# Tuning a minibinder against a bacterial DUF3237 protein

The starting design is a 77-residue helical minibinder that lies across a sheet of its target, a bacterial DUF3237 domain-containing protein. All structures and binding effects described here are computed, not measured.

Target sequence (possibly one domain of the protein): MRDGIYRLRFQSPLGWGTGVLHIQGGRVWGGDGGFYYTGTQGHEGNRVTLEVRTYRHSQGRGLQTIFGQDEVHVRLIGTPDGDRIMCEGTADEVPGAQFIVELTWLTD

Starting binder: MSAYERFVRKNAKQILAAYEDFVRAGPPNYSLAEIARKNRLALSDLFDLNMEAMERGLSAEEFFRKLKDDAEAVLAE

In silico complex, binder last:
Amino acid sequence: MRDGIYRLRFQSPLGWGTGVLHIQGGRVWGGDGGFYYTGTQGHEGNRVTLEVRTYRHSQGRGLQTIFGQDEVHVRLIGTPDGDRIMCEGTADEVPGAQFIVELTWLTD
Amino acid sequence: MSAYERFVRKNAKQILAAYEDFVRAGPPNYSLAEIARKNRLALSDLFDLNMEAMERGLSAEEFFRKLKDDAEAVLAE
């Protein structure tokens, strides 16, 4: 997965939102209007994976729009297609719910 | 022609089947990824259109119903 800054768009049946990630050397940092994220980036075969912990930093609108709850552990998997990666996601705290995360590389 | 119009014309039959899958799943139980896979729709296209609809305030039901109605119109031409 290419290092750099990514635009994040996320969607589930419950809502949608946007954010930003910085990925560098297998490490992940990011945030949105309500949460910041930290985690790791890896691989499963030809697919990329992210494991991200989320923490509330403000009462604003953010990642909770797609889960209906705060501070979840997120797992993403997707296949790169140019600058864009469509990822399917799960959250440990919300079994059975699935959501989509789009990652778009913006800059190094 | 808009990306929406191209998507509907290219995928009209698949969209009708996708609507049936959405109805069967029932909100909030649907999975956009599963619907796309089962009906051979590009997830990136469906995601983009769904995001545009949600940004305009449409519910998932309104989004899928509009797709269904427009696909039926295309097939009736």
């Amino acid at each position: 997965m290419r290092d750099g800054i990514y635009r994040l768009r996320f969607q589930s049946p419950l809502g949608w939102g946007t954010g930003v990630l910085h990925i560098q050397g297998g490490r992940v940092w990011g945030g949105d209007g309500g949460f910041y994220y930290t985690g790791t980036q890896g691989h499963e075969g030809n697919r990329v994976t992210l494991e991200v912990r989320t923490y509330r930093h403000s009462q604003g609108r953010g990642l909770q729009t797609i889960f209906g709850q705060d501070e979840v552990h997120v797992r993403l998997i997707g296949t790169p297609d140019g600058d864009r990666i469509m990822c399917e996601g799960t959250a440990d705290e919300v079994p059975g719910a699935q959501f989509i995360v789009e990652l778009t590389w913006l800059t190094d | 022609m808009s990306a929406y119009e191209r998507f509907v014309r290219k995928n009209a039959k698949q969209i009708l089947a996708a609507y049936e899958d959405f109805v069967r799943a029932g909100p909030p139980n649907y999975s956009l990824a599963e619907i796309a896979r089962k009906n051979r729709l590009a997830l990136s296209d469906l995601f983009d259109l769904n995001m545009e609809a949600m940004e305009r305030g449409l519910s998932a039901e309104e989004f899928f119903r509009k797709l269904k109605d427009d696909a039926e119109a295309v097939l009736a031409e």

The binder's helix 3 runs over the target's strands, with F47 among target R9, Q11, M86, I100 and E102, and binder M51, M54 and E55 against target W16. Helix 2 meets target E88, and a binder loop reaches target P13.

Each candidate is compared with the baseline, the best design so far. Edits come in pairs, so neither can be judged alone. Edited positions always belong to the binder, and the residues they touch belong to the target.

## Helices 2 and 3 on the sheet

The first candidate is A33E/R37F. In helix 2, A33 rests against target E88 and R37 forms a salt bridge with it. The pair is strongly disfavored by the calculation, and no reliable pose emerges. A likely reason is that E88 loses its positive partner while gaining a negative neighbor.

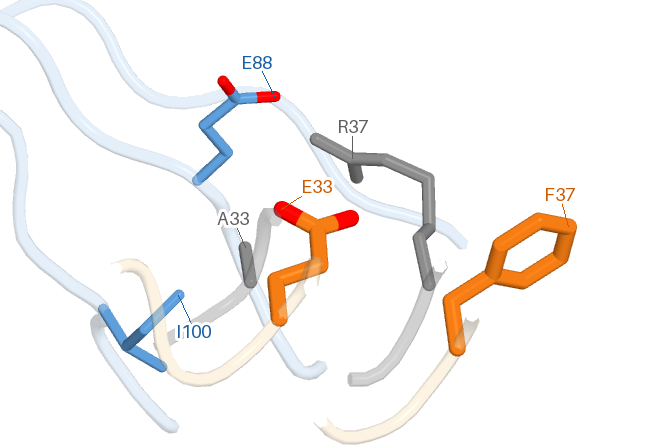
A33E/R37F near target E88 and I100, with old side chains in gray, new ones in orange and target residues in blue. These views use one predicted model apiece and draw its polar contacts as dashes; the text follows the consensus of the predictions, so the two can differ.

F47E/M54W changes helix 3, where F47 covers the patch around target M86 and I100, and M54 lies on Q11, G15 and W16. Predicted binding is much weaker. The model cannot place this binder with confidence, but burying a carboxylate beside E102 is plausibly costly, and tryptophan may be too bulky at 54.

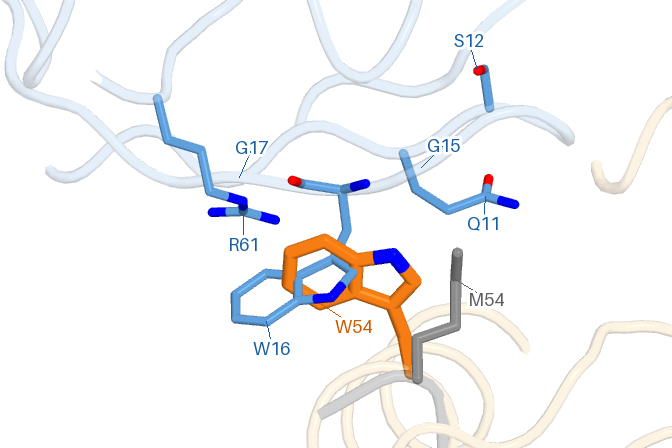
M54W laid onto the baseline pose, with target Q11, G15 and W16.

S31V/F47M pairs a loop edit, at a serine that only grazes target Q98, with another replacement for the central phenylalanine. It is predicted to bind far worse, and its pose is uncertain. Methionine keeps position 47 hydrophobic, so the patch may need the breadth and rigidity of a ring, although the valine could also contribute.

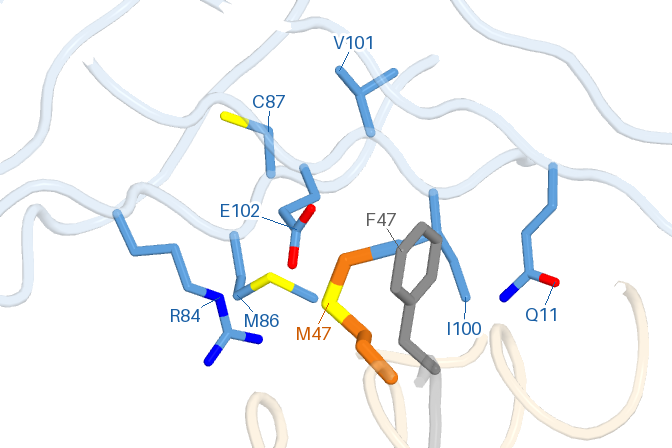
F47M among target Q11, M86, I100 and E102.

In R37Y/S44W, aromatics replace the arginine paired with target E88 and the serine sitting on M86. This is predicted to diminish binding sharply. No dependable arrangement is found. Tyrosine cannot supply the lost charge, and tryptophan may not fit where a serine already reaches the target.

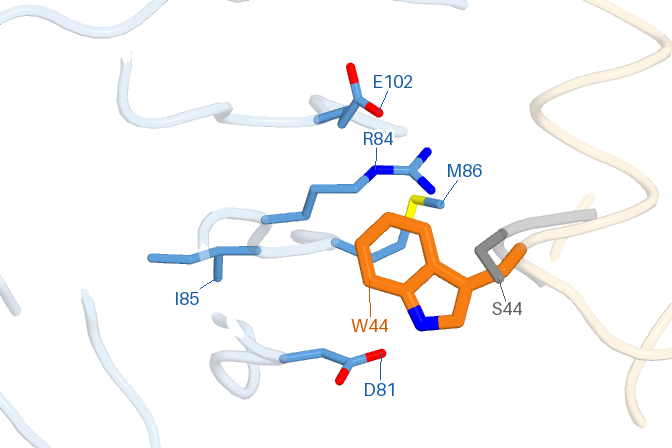
S44W beside target R84, M86 and E102.

R37Q/D48L edits the bridge to target E88 along with D48, which pairs with R9 and R84 while lying near the like charge of E102. The calculation disfavors it heavily and settles on no convincing pose. Losing the salt bridges on both helices probably outweighs any relief of repulsion from E102.

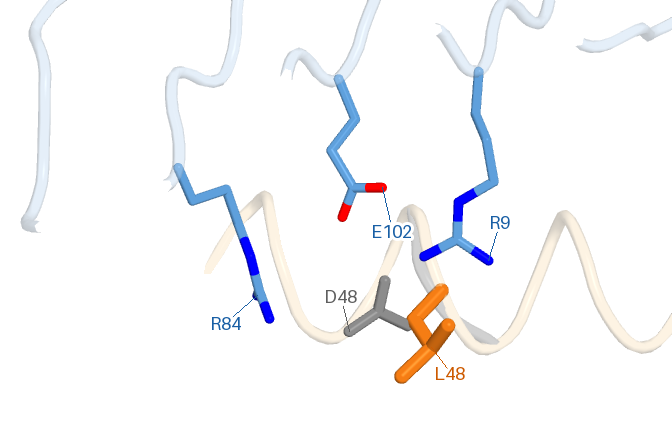
D48L facing target R9, R84 and E102.

## Around target W16 and E88

M51F/E55Q replaces a methionine lying on target R9, Q11 and W16, and a glutamate touching W16. The candidate is predicted to bind better, and both edits enter the baseline.

F51 contacts R9, W16 and T18, while Q55 stays on W16. The backbone of binder M54 gains a hydrogen bond to W16, though binder F47 slips off Q11. A flat ring probably suits the surface formed by the tryptophan and the arginine's long side chain, but removing the charge at 55 may help too.

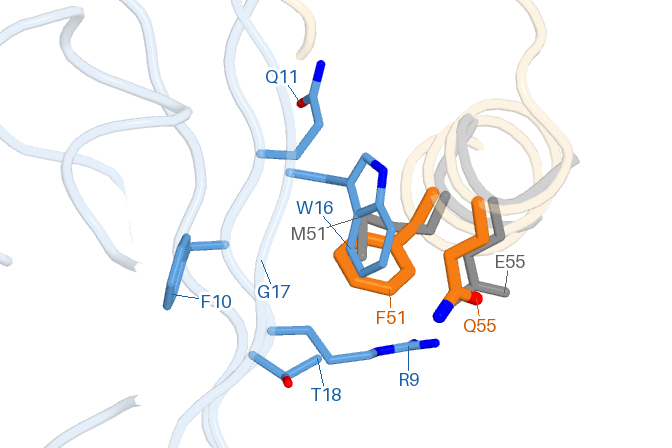
M51F/E55Q with target R9, Q11, W16 and T18.

R37H/F51Q alters the arginine at target E88 and the new ring on R9, W16 and T18. Predicted binding is far weaker. H37 hydrogen-bonds to E88, and Q51 hydrogen-bonds to Q11 while still touching W16. However, binder Y30 loses its bond to Q11, and the M54 backbone loses its bond to W16. The new polar contacts seem a poor trade for a salt bridge and aromatic packing.

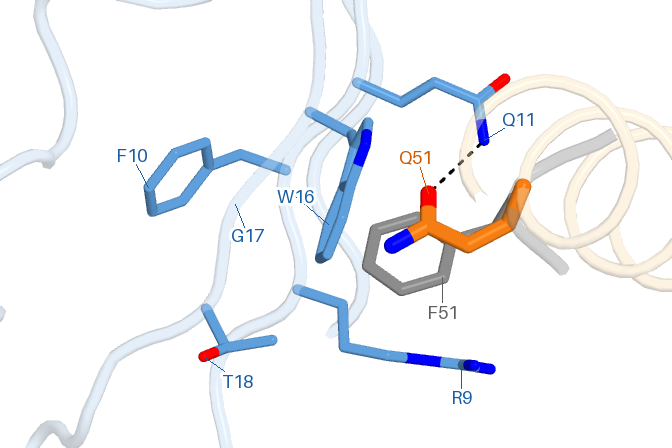
F51Q with target R9, Q11, W16 and T18.

E34D/L43F involves E34, which has no consistent target partner, and L43, which in this baseline lies on M86 and I100. The pair is predicted to diminish binding greatly. F43 touches the same residues as the leucine, D34 sits close to the negative E88, and binder S31 stops packing against Q98. Repulsion may contribute, as may crowding by the ring, though the contacts at 43 reveal no problem.

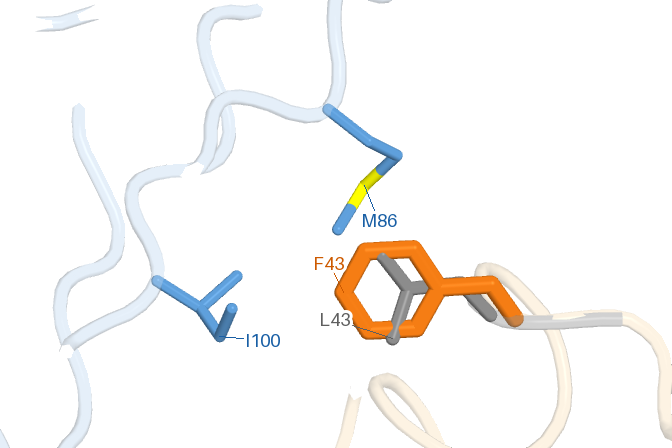
L43F over target M86 and I100.

## The binder loop and the surface around target Q11

Y30H/A33W replaces a tyrosine that hydrogen-bonds to target Q11 and rests on P13, plus the alanine against E88. This candidate is strongly disfavored by the calculation. H30 keeps only P13. W33 spreads over M86, C87 and E88, and some packing appears elsewhere, but binder R37 loses its salt bridge and F51 leaves T18. The large ring may displace interactions worth more than those it adds.

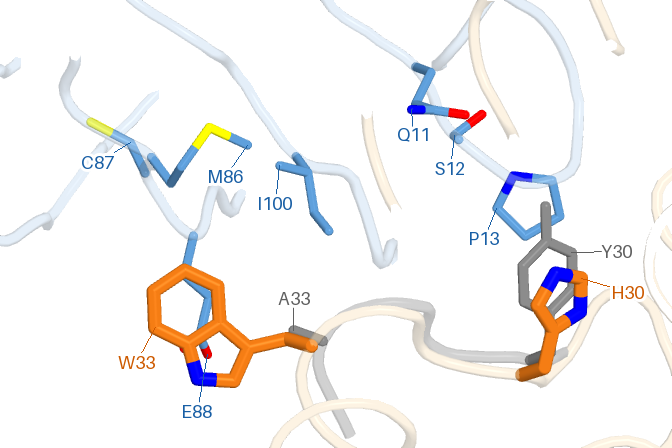
Y30H/A33W with target Q11, P13, M86, C87 and E88.

Y30F/F51W removes the hydroxyl from the tyrosine at target Q11 and P13 and enlarges the ring on R9, W16 and T18. It is predicted to bind worse. F30 stays on P13 without the hydrogen bond. W51 adds G17 and binder F47 regains Q11, but the M54 backbone bond to W16 disappears. Either lost bond could explain the result, and tryptophan may be slightly oversized here.

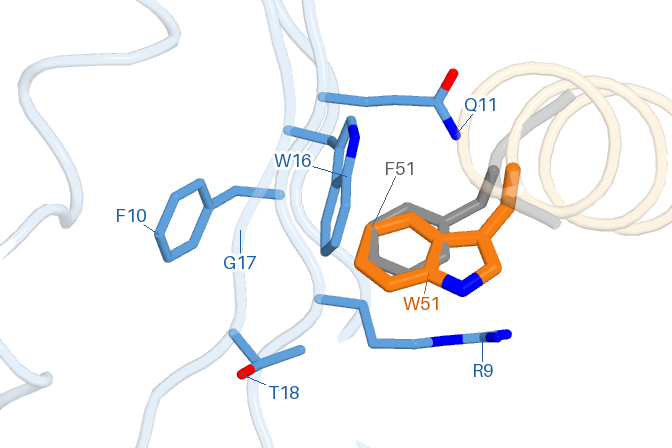
F51W with target R9, W16, G17 and T18.

With N50Y/M54Q, the edits fall on an asparagine hydrogen-bonded to target Q11 and on the methionine that covers Q11, G15 and W16 and bonds to W16 through its backbone. Predicted binding is weaker. Y50 merely leans on Q11, while Q54 keeps Q11 and W16 but loses G15 and the backbone bond. Glutamine apparently gives up packing without finding a polar partner in return.

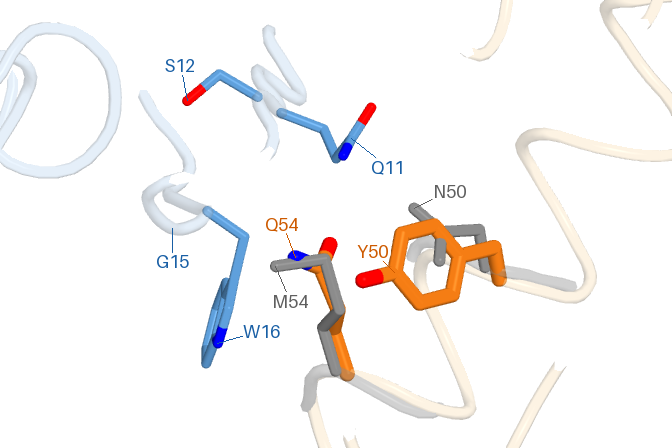
N50Y/M54Q with target Q11, S12, G15 and W16.

## The charged flanks and neighboring positions

R37K/D48Y keeps a positive charge opposite target E88 and replaces the aspartate bridging R9 and R84. The calculation disfavors it by a wide margin. K37 finds no stable partner, Y48 only brushes R9, and the hydrogen bonds from binder N50 and M54 are lost. Charge alone seems insufficient at 37, perhaps because lysine lacks arginine's reach and forked tip, though losing D48 could also unseat it.

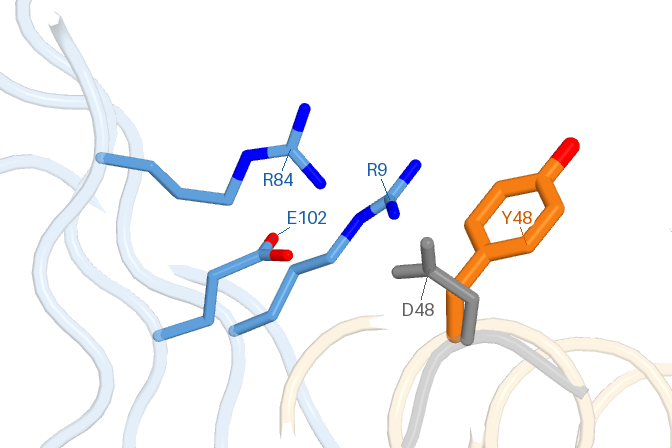
D48Y facing target R9, R84 and E102.

S31I/E34D changes S31, which by now touches and hydrogen-bonds to target Q98, and the uninvolved E34. These edits are predicted to diminish binding. I31 touches Q98 but has no hydroxyl to bond with, and D34 again lies near E88. Both are plausible costs. The drop is smaller than with E34D/L43F, suggesting that F43 is the more harmful companion to D34.

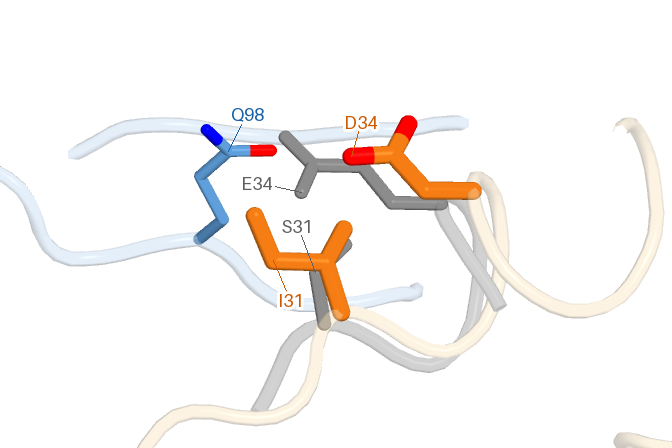
S31I/E34D with target Q98.

E34F/F51E puts a ring at that same uninvolved position and an acid in place of the ring on target R9, W16 and T18. The candidate is predicted to bind much worse. F34 makes no lasting contact. E51 forms a salt bridge with R9 and a hydrogen bond with Q11, but abandons W16 and T18, and binder Y30 and M54 lose their hydrogen bonds. As with Q51, polar gains appear not to repay the lost packing.

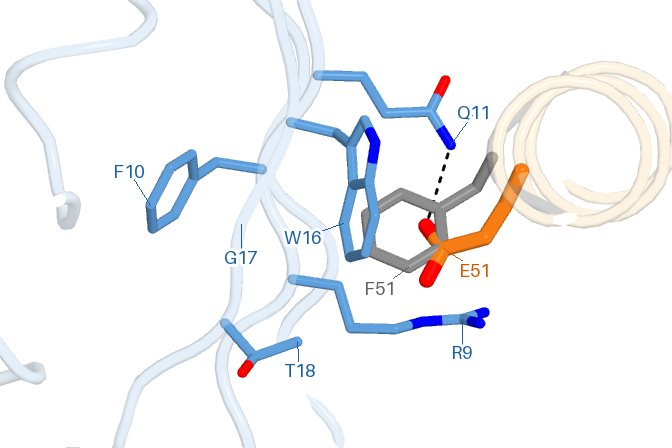
F51E with target R9, Q11, W16 and T18.

## From the target's P13 loop to the central patch

P28L/M54R edits a loop proline that skims target P13 and the methionine on Q11, G15 and W16. Predicted binding is stronger, so both edits join the baseline.

L28 only brushes P13 and L14. R54 keeps the packing and backbone bond with W16 and adds hydrogen bonds to the backbone of S12 and P13. Binder F47 and F51 also regain Q11. Arginine's long stem can lie along the tryptophan while its tip reaches backbone carbonyls, which the shorter Q54 does not achieve. That is the more visible explanation, but L28 may share the credit.

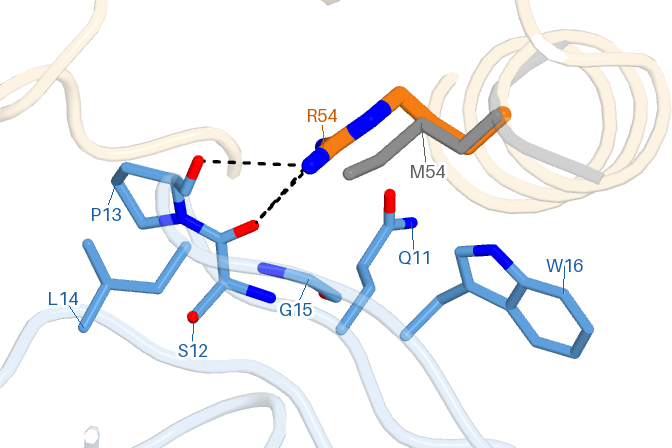
M54R with target S12, P13, G15 and W16.

F47L/Q55K replaces the ring spanning target R9, Q11, M86, I100 and E102, and the glutamine on W16. It is predicted to bind far worse, leaving the baseline unchanged. K55 still touches W16, but L47 no longer reaches R9 or I100. Binder L32 picks up Q11 and I100, while S44 leaves M86 and F51 leaves Q11. Leucine probably underfills the site, consistent with the M47 candidate.

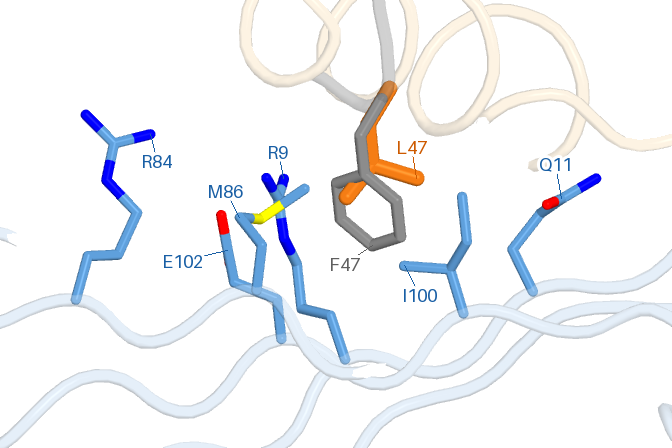
F47L among target R9, Q11, M86, I100 and E102.

## The resulting interface

The best design carries P28L/M51F/M54R/E55Q. It is predicted to bind far better than the start, with a confidently modelled interface.

Final binder: MSAYERFVRKNAKQILAAYEDFVRAGPLNYSLAEIARKNRLALSDLFDLNFEARQRGLSAEEFFRKLKDDAEAVLAE

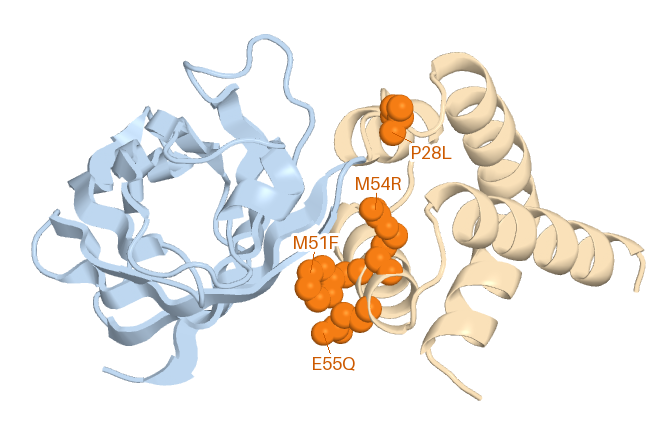
The final complex, with the target in pale blue, the binder in pale orange and side chains that differ from the start as orange spheres.

Allowing for the paired edits, the predictions favor an aromatic center on helix 3: phenylalanine at binder position 47 over target M86 and I100, and another at 51 across R9, W16 and T18. Beside them, they favor arginine at 54 to link W16 with the backbone of S12 and P13. Q55 and L28 accompany the gains, though their own contributions are unknown.

On the flanks, the calculations prefer complementary charges, with binder R37 against target E88 and binder D48 against R9 and R84. They also favor keeping compact residues at 33 and 44, leucine at 43 and the serine at 31 that bonds to Q98. Binder Y30 and N50 are retained, although their hydrogen bonds to Q11 are absent from the final model.

The predictions argue against smaller or polar replacements for either phenylalanine, against new acids close to E88, and against bulky rings where the fit is already close. Extra contacts appear to help on this target when the central packing and flanking salt bridges survive.